Nanobody mutations against a Pasteurellaceae plasmid stabilisation system protein

A tryptophan on a helix is the landmark of this site on the plasmid stabilisation system protein from Pasteurellaceae. It shares a helical surface with a second tryptophan, several aliphatic side chains, an arginine and a pair of acidic residues. The complexes described here were computer models, and every outcome was a prediction rather than a measurement.

Target sequence: MPKSWELSLTARSNVIEILQSVEDYTGHWLSAVSLWEQLQNKLDLIAFMPTIGRRREDGTLETFCRNYRIVYEIHLEKVYIITIIHSRRLYPRPS

Starting nanobody sequence: EVQLVESGGGVVQPGGSLRLSCVASRITKSIYIMAWYRQTPGNQRDWLATIFDKDRLTYADSVKGRFTVSRDNAKNTVYLQMNSLRPEDTALYYCRDFIYDYWGQGTLVTVSS

Here is the predicted structure of the unmutated complex.
Amino acid sequence: MPKSWELSLTARSNVIEILQSVEDYTGHWLSAVSLWEQLQNKLDLIAFMPTIGRRREDGTLETFCRNYRIVYEIHLEKVYIITIIHSRRLYPRPS
Amino acid sequence: EVQLVESGGGVVQPGGSLRLSCVASRITKSIYIMAWYRQTPGNQRDWLATIFDKDRLTYADSVKGRFTVSRDNAKNTVYLQMNSLRPEDTALYYCRDFIYDYWGQGTLVTVSS
């Protein structure tokens, strides 16, 4: 069944920071729009075919879009997105 | 599910001002990134302005200095203050929840002498 995706509070903050950074760095809203379109397409794909991700040791799944790691869980009716971070950043983050 | 409703459109003379509102209803989620667009017949929707969380704003060059975006989180409302209106500002104006891609139905602004 086609499923929806939902962002956790952490993932929402991640997306906001990523889009703000892209707009700040490039000076172009269209660059942020383009990135978000690609991320949304990937999130839609994850919701449609949740098993495309690699299972992590903690039982969550991960996949990538451009240079961003997307960590998620499969729920009954939706995919729950736990975090979206640049792939070169440590995850889980060191304390 | 979010439902967005724009209001405040109307007829105004060149040089006039209007304030548009975009109210988000049925909110179980905060509005984080909201954008304003406008559309004339036969054309694509044109981006005008975006408000991020923490009041970061960005504007299209065509409206910078004339249009201002603000928000009232207590009312789940985003505003577009339009000043120094010109006939070319005549359009259907939309707000958009950028993260979840919800759009309102639009509010018509007509600037005519």

Numbering is sequential along each chain and follows no antibody scheme. At the start, target W29 met the binder's framework residue W47, its CDR2 residues T50 and F52, and its CDR3 residue F98. CDR1 lay against target R12 and I16, CDR2 reached target E23 and D24, and CDR3 touched target W36. All mutations were in the binder, and each trial was built on the running best and compared with it.

Trial 1 made Y32E in CDR1, where the tyrosine rested against target R12 and I16. Predicted binding was about the same, and the starting design remained the running best. The glutamate formed a salt bridge with R12 but gave up the ring's packing, so the gain and loss may have cancelled.

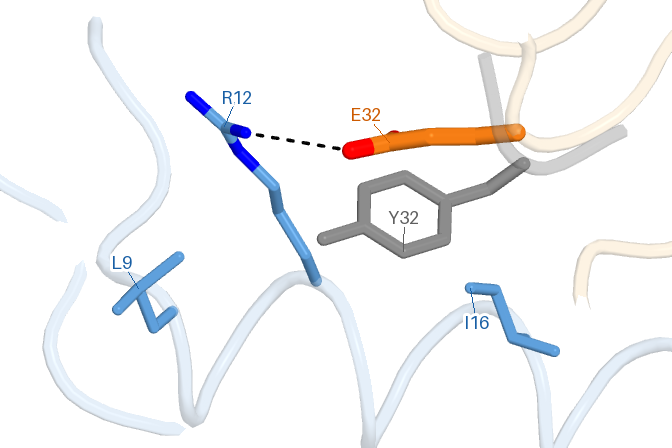
Y32E beside target L9, R12 and I16, with the old side chain in gray, the new one in orange and target residues in blue. These views use one predicted model apiece and draw its polar contacts as dashes; the text follows the consensus of the predictions, so the two can differ.

Trial 2 tested I33F, replacing a CDR1 isoleucine in contact with target I16. The mutation was predicted to destabilize the complex and was dropped. The phenylalanine could not be placed reliably, so its contacts offered no explanation, although the ring may have been too bulky for this position.

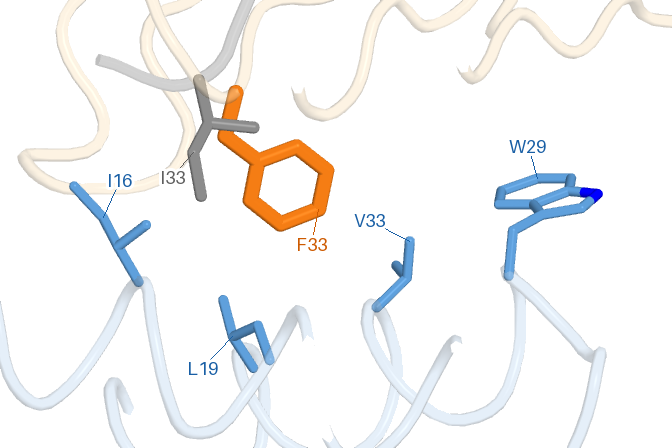
I33F with target I16, L19, W29 and V33.

Trial 3 introduced S30A at a CDR1 serine that only grazed target R12. Expected binding hardly changed, and the serine stayed. Alanine was similarly peripheral, while binder I99 picked up contact with target V15. The serine hydroxyl apparently contributed little.

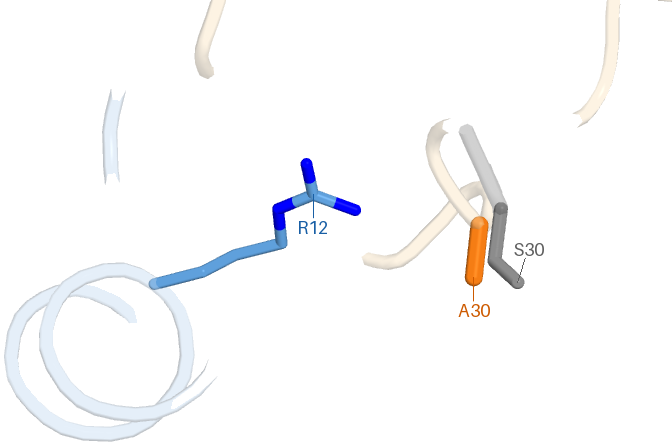
S30A next to target R12.

Trial 4 combined I33V in CDR1 with Y100D in CDR3. The isoleucine lay against target I16, and the tyrosine just brushed target L7 and R12. Together the mutations were predicted to boost binding greatly, and both entered the running best. Binder V33 kept contact with target I16 and added W29, while binder D100 formed a salt bridge with target R12, which binder I99 now touched as well. Trading a loosely engaged ring for a complementary charge plausibly helped, as might the smaller valine, but neither mutation was tested alone.

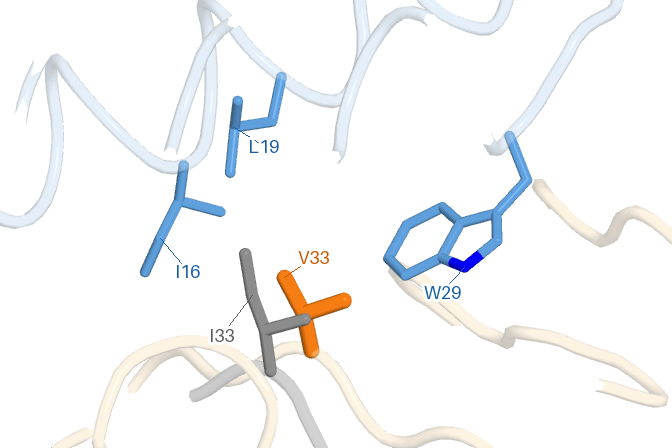
I33V among target I16, L19 and W29.

Trial 5 made T58N in CDR2, where threonine lay against target E23 and hydrogen-bonded to it. The variant was expected to be a weaker binder and was set aside. Asparagine kept the hydrogen bond but leaned on target W29. Binder T50 gained a hydrogen bond to W29 and binder R56 a salt bridge to E23, while binder V33 lost target I16 and binder F52 lost target E23. The added polar contacts may not have repaid the lost packing.

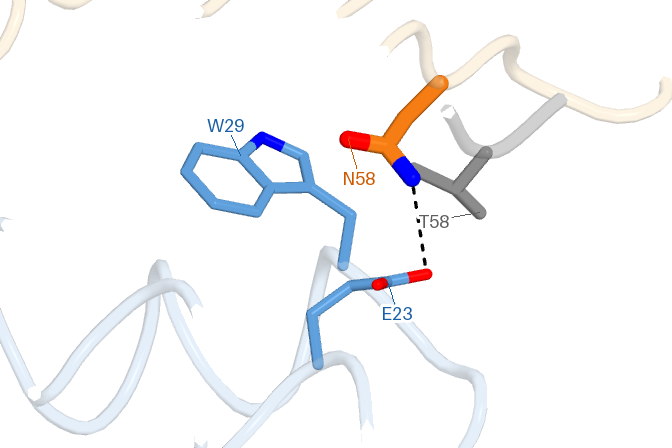
T58N with target E23 and W29.

Trial 6 used I99V to shorten a CDR3 side chain that touched target R12 and I16. The predicted stability of the complex was essentially unchanged, and isoleucine was retained. Valine made only glancing contacts with target R12, I16, L19 and W36, suggesting that a slightly smaller hydrophobic residue was tolerated despite the looser fit.

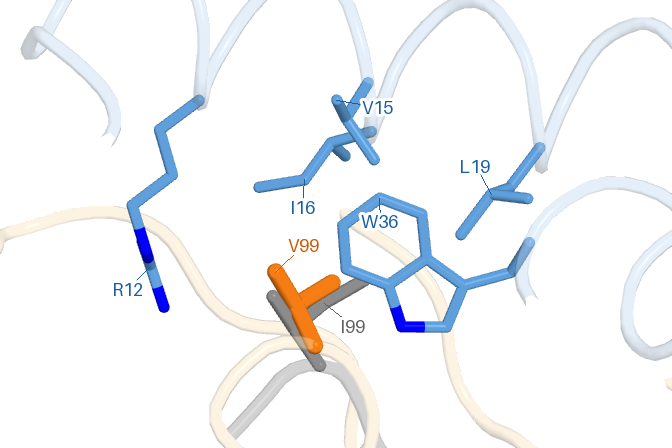
I99V with target R12, V15, I16, L19 and W36.

Trial 7 tested D100E, lengthening the CDR3 acid that formed a salt bridge with target R12. This was predicted to leave binding much as it was, so aspartate stayed. Glutamate preserved the bridge and also lay along the arginine. The negative charge probably mattered more than the length of the side chain.

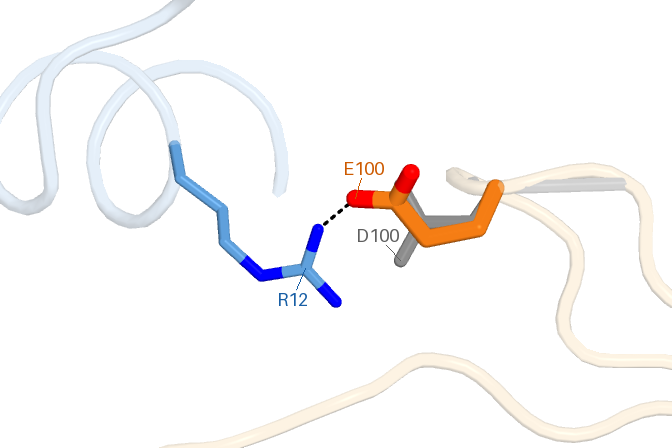
D100E beside target R12.

Trial 8 made R56K in CDR2, where the arginine at this stage touched target D24 and formed a salt bridge with it. The mutation was predicted to stabilize the complex and was carried forward. Lysine bridged to both target E23 and D24. Elsewhere, the backbone of binder I31 gained a hydrogen bond to target R12, and binder V33 lost contact with target W29. Lysine's compact charged tip may have fitted between the neighbouring acids better than arginine's broad, flat group.

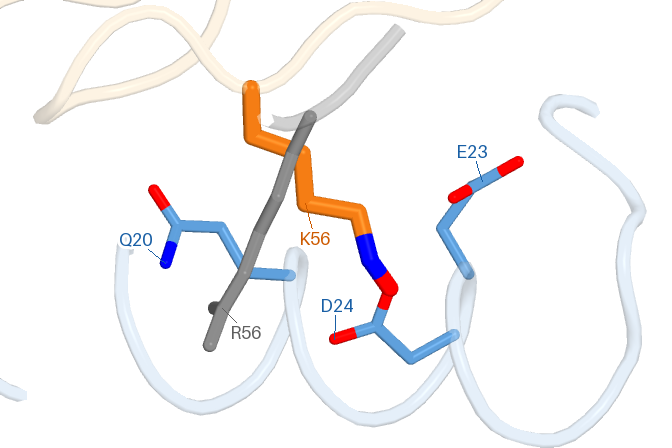
R56K with target Q20, E23 and D24.

Trial 9 paired Y32N in CDR1 with I99F in CDR3. The tyrosine by then only skimmed target R12 and I16, whereas the isoleucine sat against both and against target W36. The pair was predicted to diminish binding sharply, and neither was kept. Asparagine just reached target I16, phenylalanine spread across target L7, R12, V15, I16 and W36, and binder F52 lost target E23. The larger ring may have disturbed the fit despite touching more of the target, but its effect could not be separated from that of Y32N.

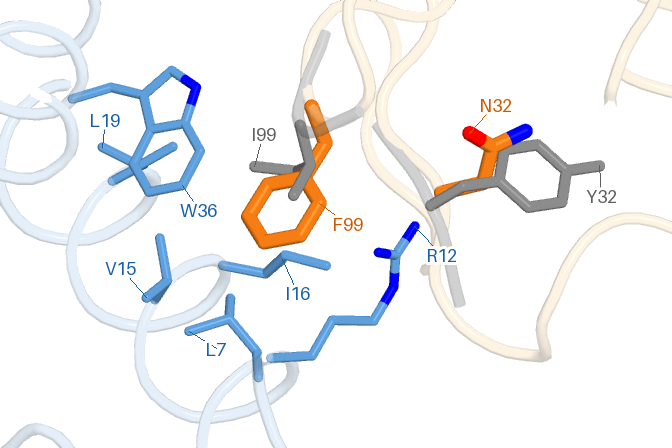
I99F and Y32N with target L7, R12, V15, I16, L19 and W36.

Trial 10 introduced I31L in CDR1. The isoleucine contacted target I16, and its backbone hydrogen-bonded to target R12. The variant was expected to bind about equally well and was not adopted. Leucine lost those interactions and only brushed R12, so the contacts did not explain the neutral result.

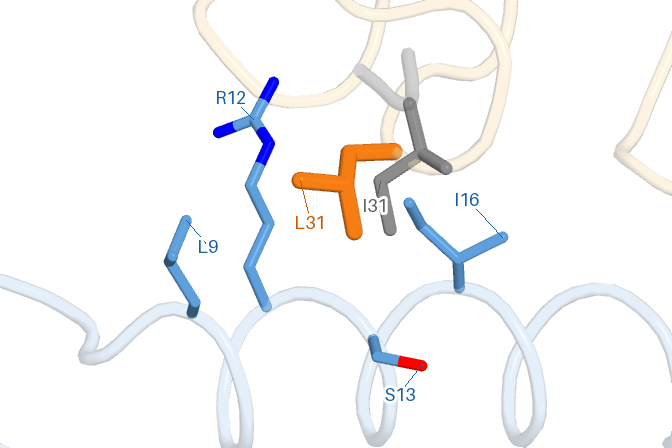
I31L near target L9, R12, S13 and I16.

Trial 11 made T50M at a CDR2 threonine resting against target W29. This was predicted to destabilize the complex severely, and threonine stayed. Methionine reached target W29 and V33, and the nanobody shifted on the target. Binder I31 lost its hydrogen bond to target R12, and binder I31 and V33 both left target I16. In their place, the backbone of binder S30 bonded to R12 and binder Y32 met I16, while binder W47 met target L30. The longer side chain probably could not fit without displacing the binder.

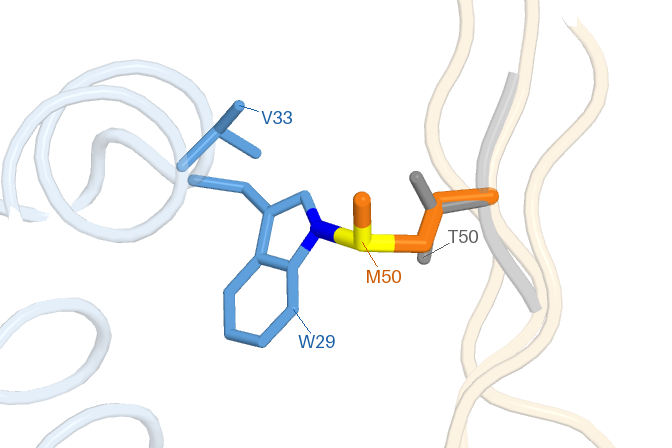
T50M with target W29 and V33, the old binder overlaid on the new pose.

Trial 12 combined K29V in CDR1 with F52L in CDR2. The lysine lay along target L9 and R12, and the phenylalanine covered target L19, Q20, E23 and W29. The result was expected to be a weaker binder, leaving the running best unchanged. Valine had no consistent target contact, leucine kept only Q20 and W29, and binder K56 lost its bridge to target E23. Binder V33 and T50 gained interactions with target W29, as did the binder's F98 backbone with target W36. Reduced coverage seemed the likely cost, though either mutation could have been responsible.

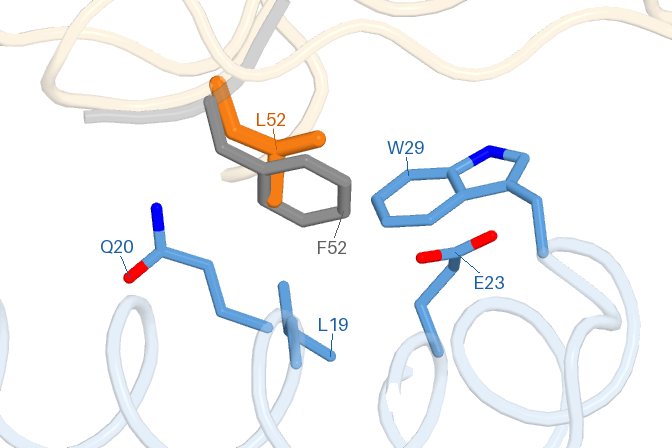
F52L with target L19, Q20, E23 and W29.

Trial 13 tested T58R at the CDR2 threonine that touched and hydrogen-bonded to target E23. It was predicted to diminish binding greatly and was discarded. Arginine did form a salt bridge with E23, but target R12 lost its hydrogen bond to binder I31 and its contact with binder I99. Taken with T58N, this suggested that larger side chains here unsettled other parts of the interface, even when their local chemistry matched.

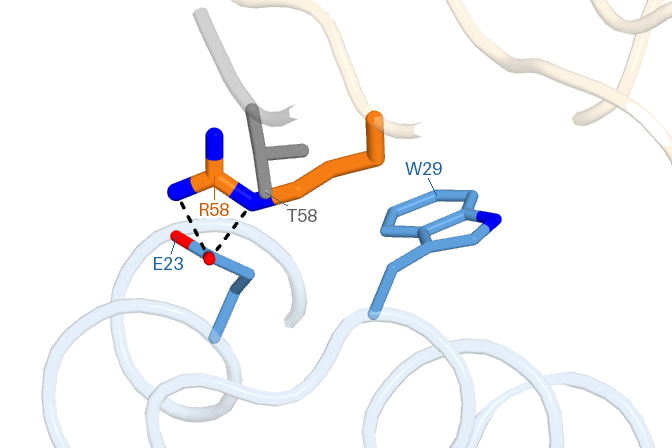
T58R beside target E23 and W29.

Trial 14 made Y32T, replacing the CDR1 tyrosine that lightly touched target R12 and I16. The variant was expected to be a stronger binder and became the running best. Threonine was just as marginal, but binder V33 regained target W29 and the backbone of binder F98 regained a hydrogen bond to target W36. The benefit was probably indirect, perhaps through how the loops settled. Removing the ring was not evidently enough, since Y32E had been neutral in the starting design.

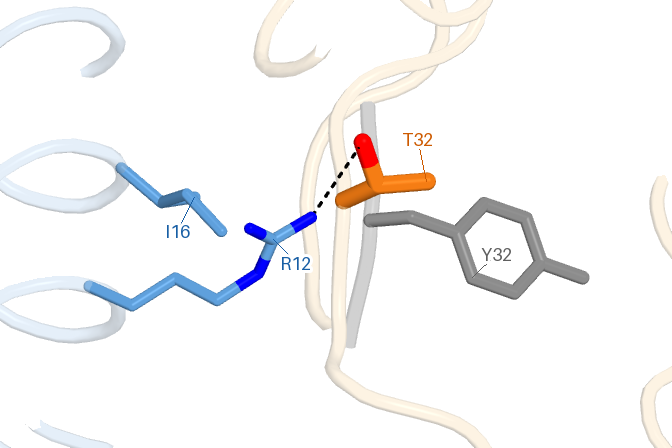
Y32T with target R12 and I16.

Trial 15 introduced S30Q in CDR1, where the serine now rested against target R12. No real change in binding was predicted, and serine was kept. Glutamine touched the same arginine. As with S30A, the position appeared fairly indifferent to the side chain tried.

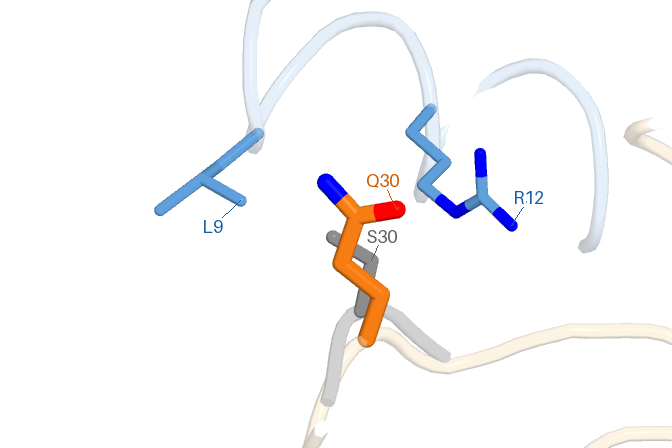
S30Q near target L9 and R12.

Trial 16 made I99D in CDR3. The isoleucine contacted target R12 and I16, and its backbone hydrogen-bonded to target W36. The variant was expected to be a much weaker binder and was not retained. No dependable placement emerged for the aspartate, leaving its contacts unknown. A charge beside this largely hydrophobic patch would plausibly pay heavily for shedding water, even with R12 nearby.

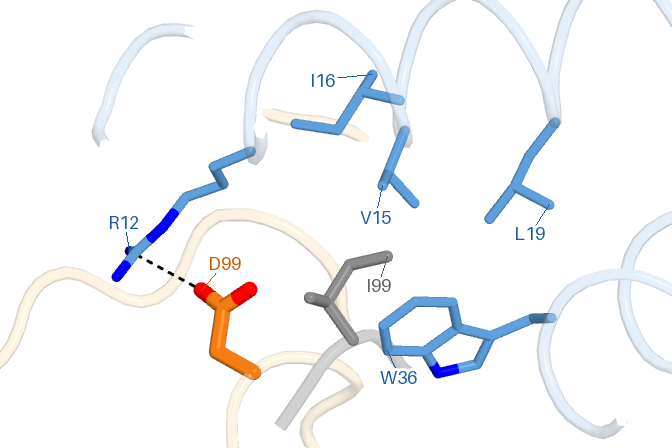
I99D with target R12, V15, I16, L19 and W36.

Trial 17 paired D53E in CDR2 with F98M in CDR3. The aspartate only skirted target I16 and Q20, while the phenylalanine nestled among target L19, W29, V33 and W36, its backbone hydrogen-bonded to W36. The pair was predicted to destabilize the complex and was dropped. Glutamate found no lasting contact. Methionine kept the backbone bond and target W29 and V33 but lost packing against L19 and W36, while binder T50 gained a hydrogen bond to W29. Loss of the aromatic ring was a plausible cause, though it was not isolated.

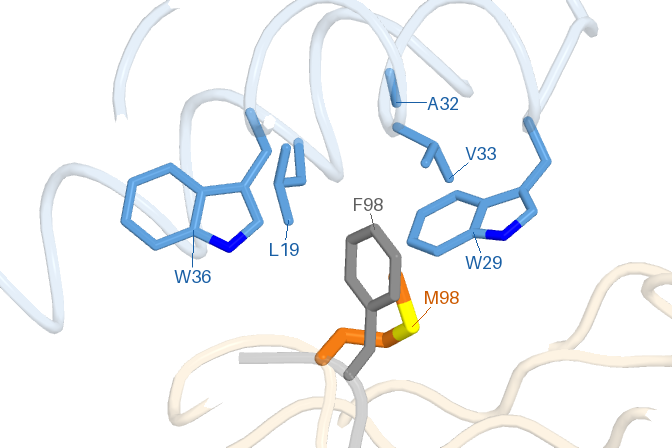
F98M among target L19, W29, A32, V33 and W36.

The overall best was the design from trial 14, carrying Y32T, I33V, R56K and Y100D. It was expected to be a much stronger binder than the starting nanobody, and its interface was modelled with confidence.

Final sequence: EVQLVESGGGVVQPGGSLRLSCVASRITKSITVMAWYRQTPGNQRDWLATIFDKDKLTYADSVKGRFTVSRDNAKNTVYLQMNSLRPEDTALYYCRDFIDDYWGQGTLVTVSS

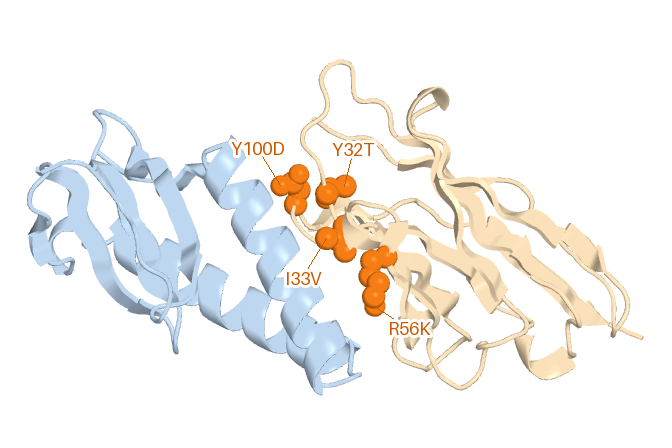
The whole final complex, with the target in pale blue, the binder in pale orange and side chains that differ from the start as orange spheres.

Overall, the predictions favored a hydrophobic centre flanked by complementary charges. Aromatic binder residues W47, F52 and F98 surrounded target W29, with F98 extending to target W36, and medium-sized aliphatic residues at binder positions 33 and 99 covered target I16. On the flanks, the favored designs offered an acid at position 100 to target R12 and a lysine at position 56 to target E23 and D24. Threonine was preferred at binder positions 32, 50 and 58, while positions 30 and 31 tolerated the changes tried. The predictions argued against extra bulk at binder positions 33, 50 and 58 and against an acid at 99. Less certainly, because those mutations came in pairs, they also disfavored adding a ring at 99 or removing one at 52 or 98.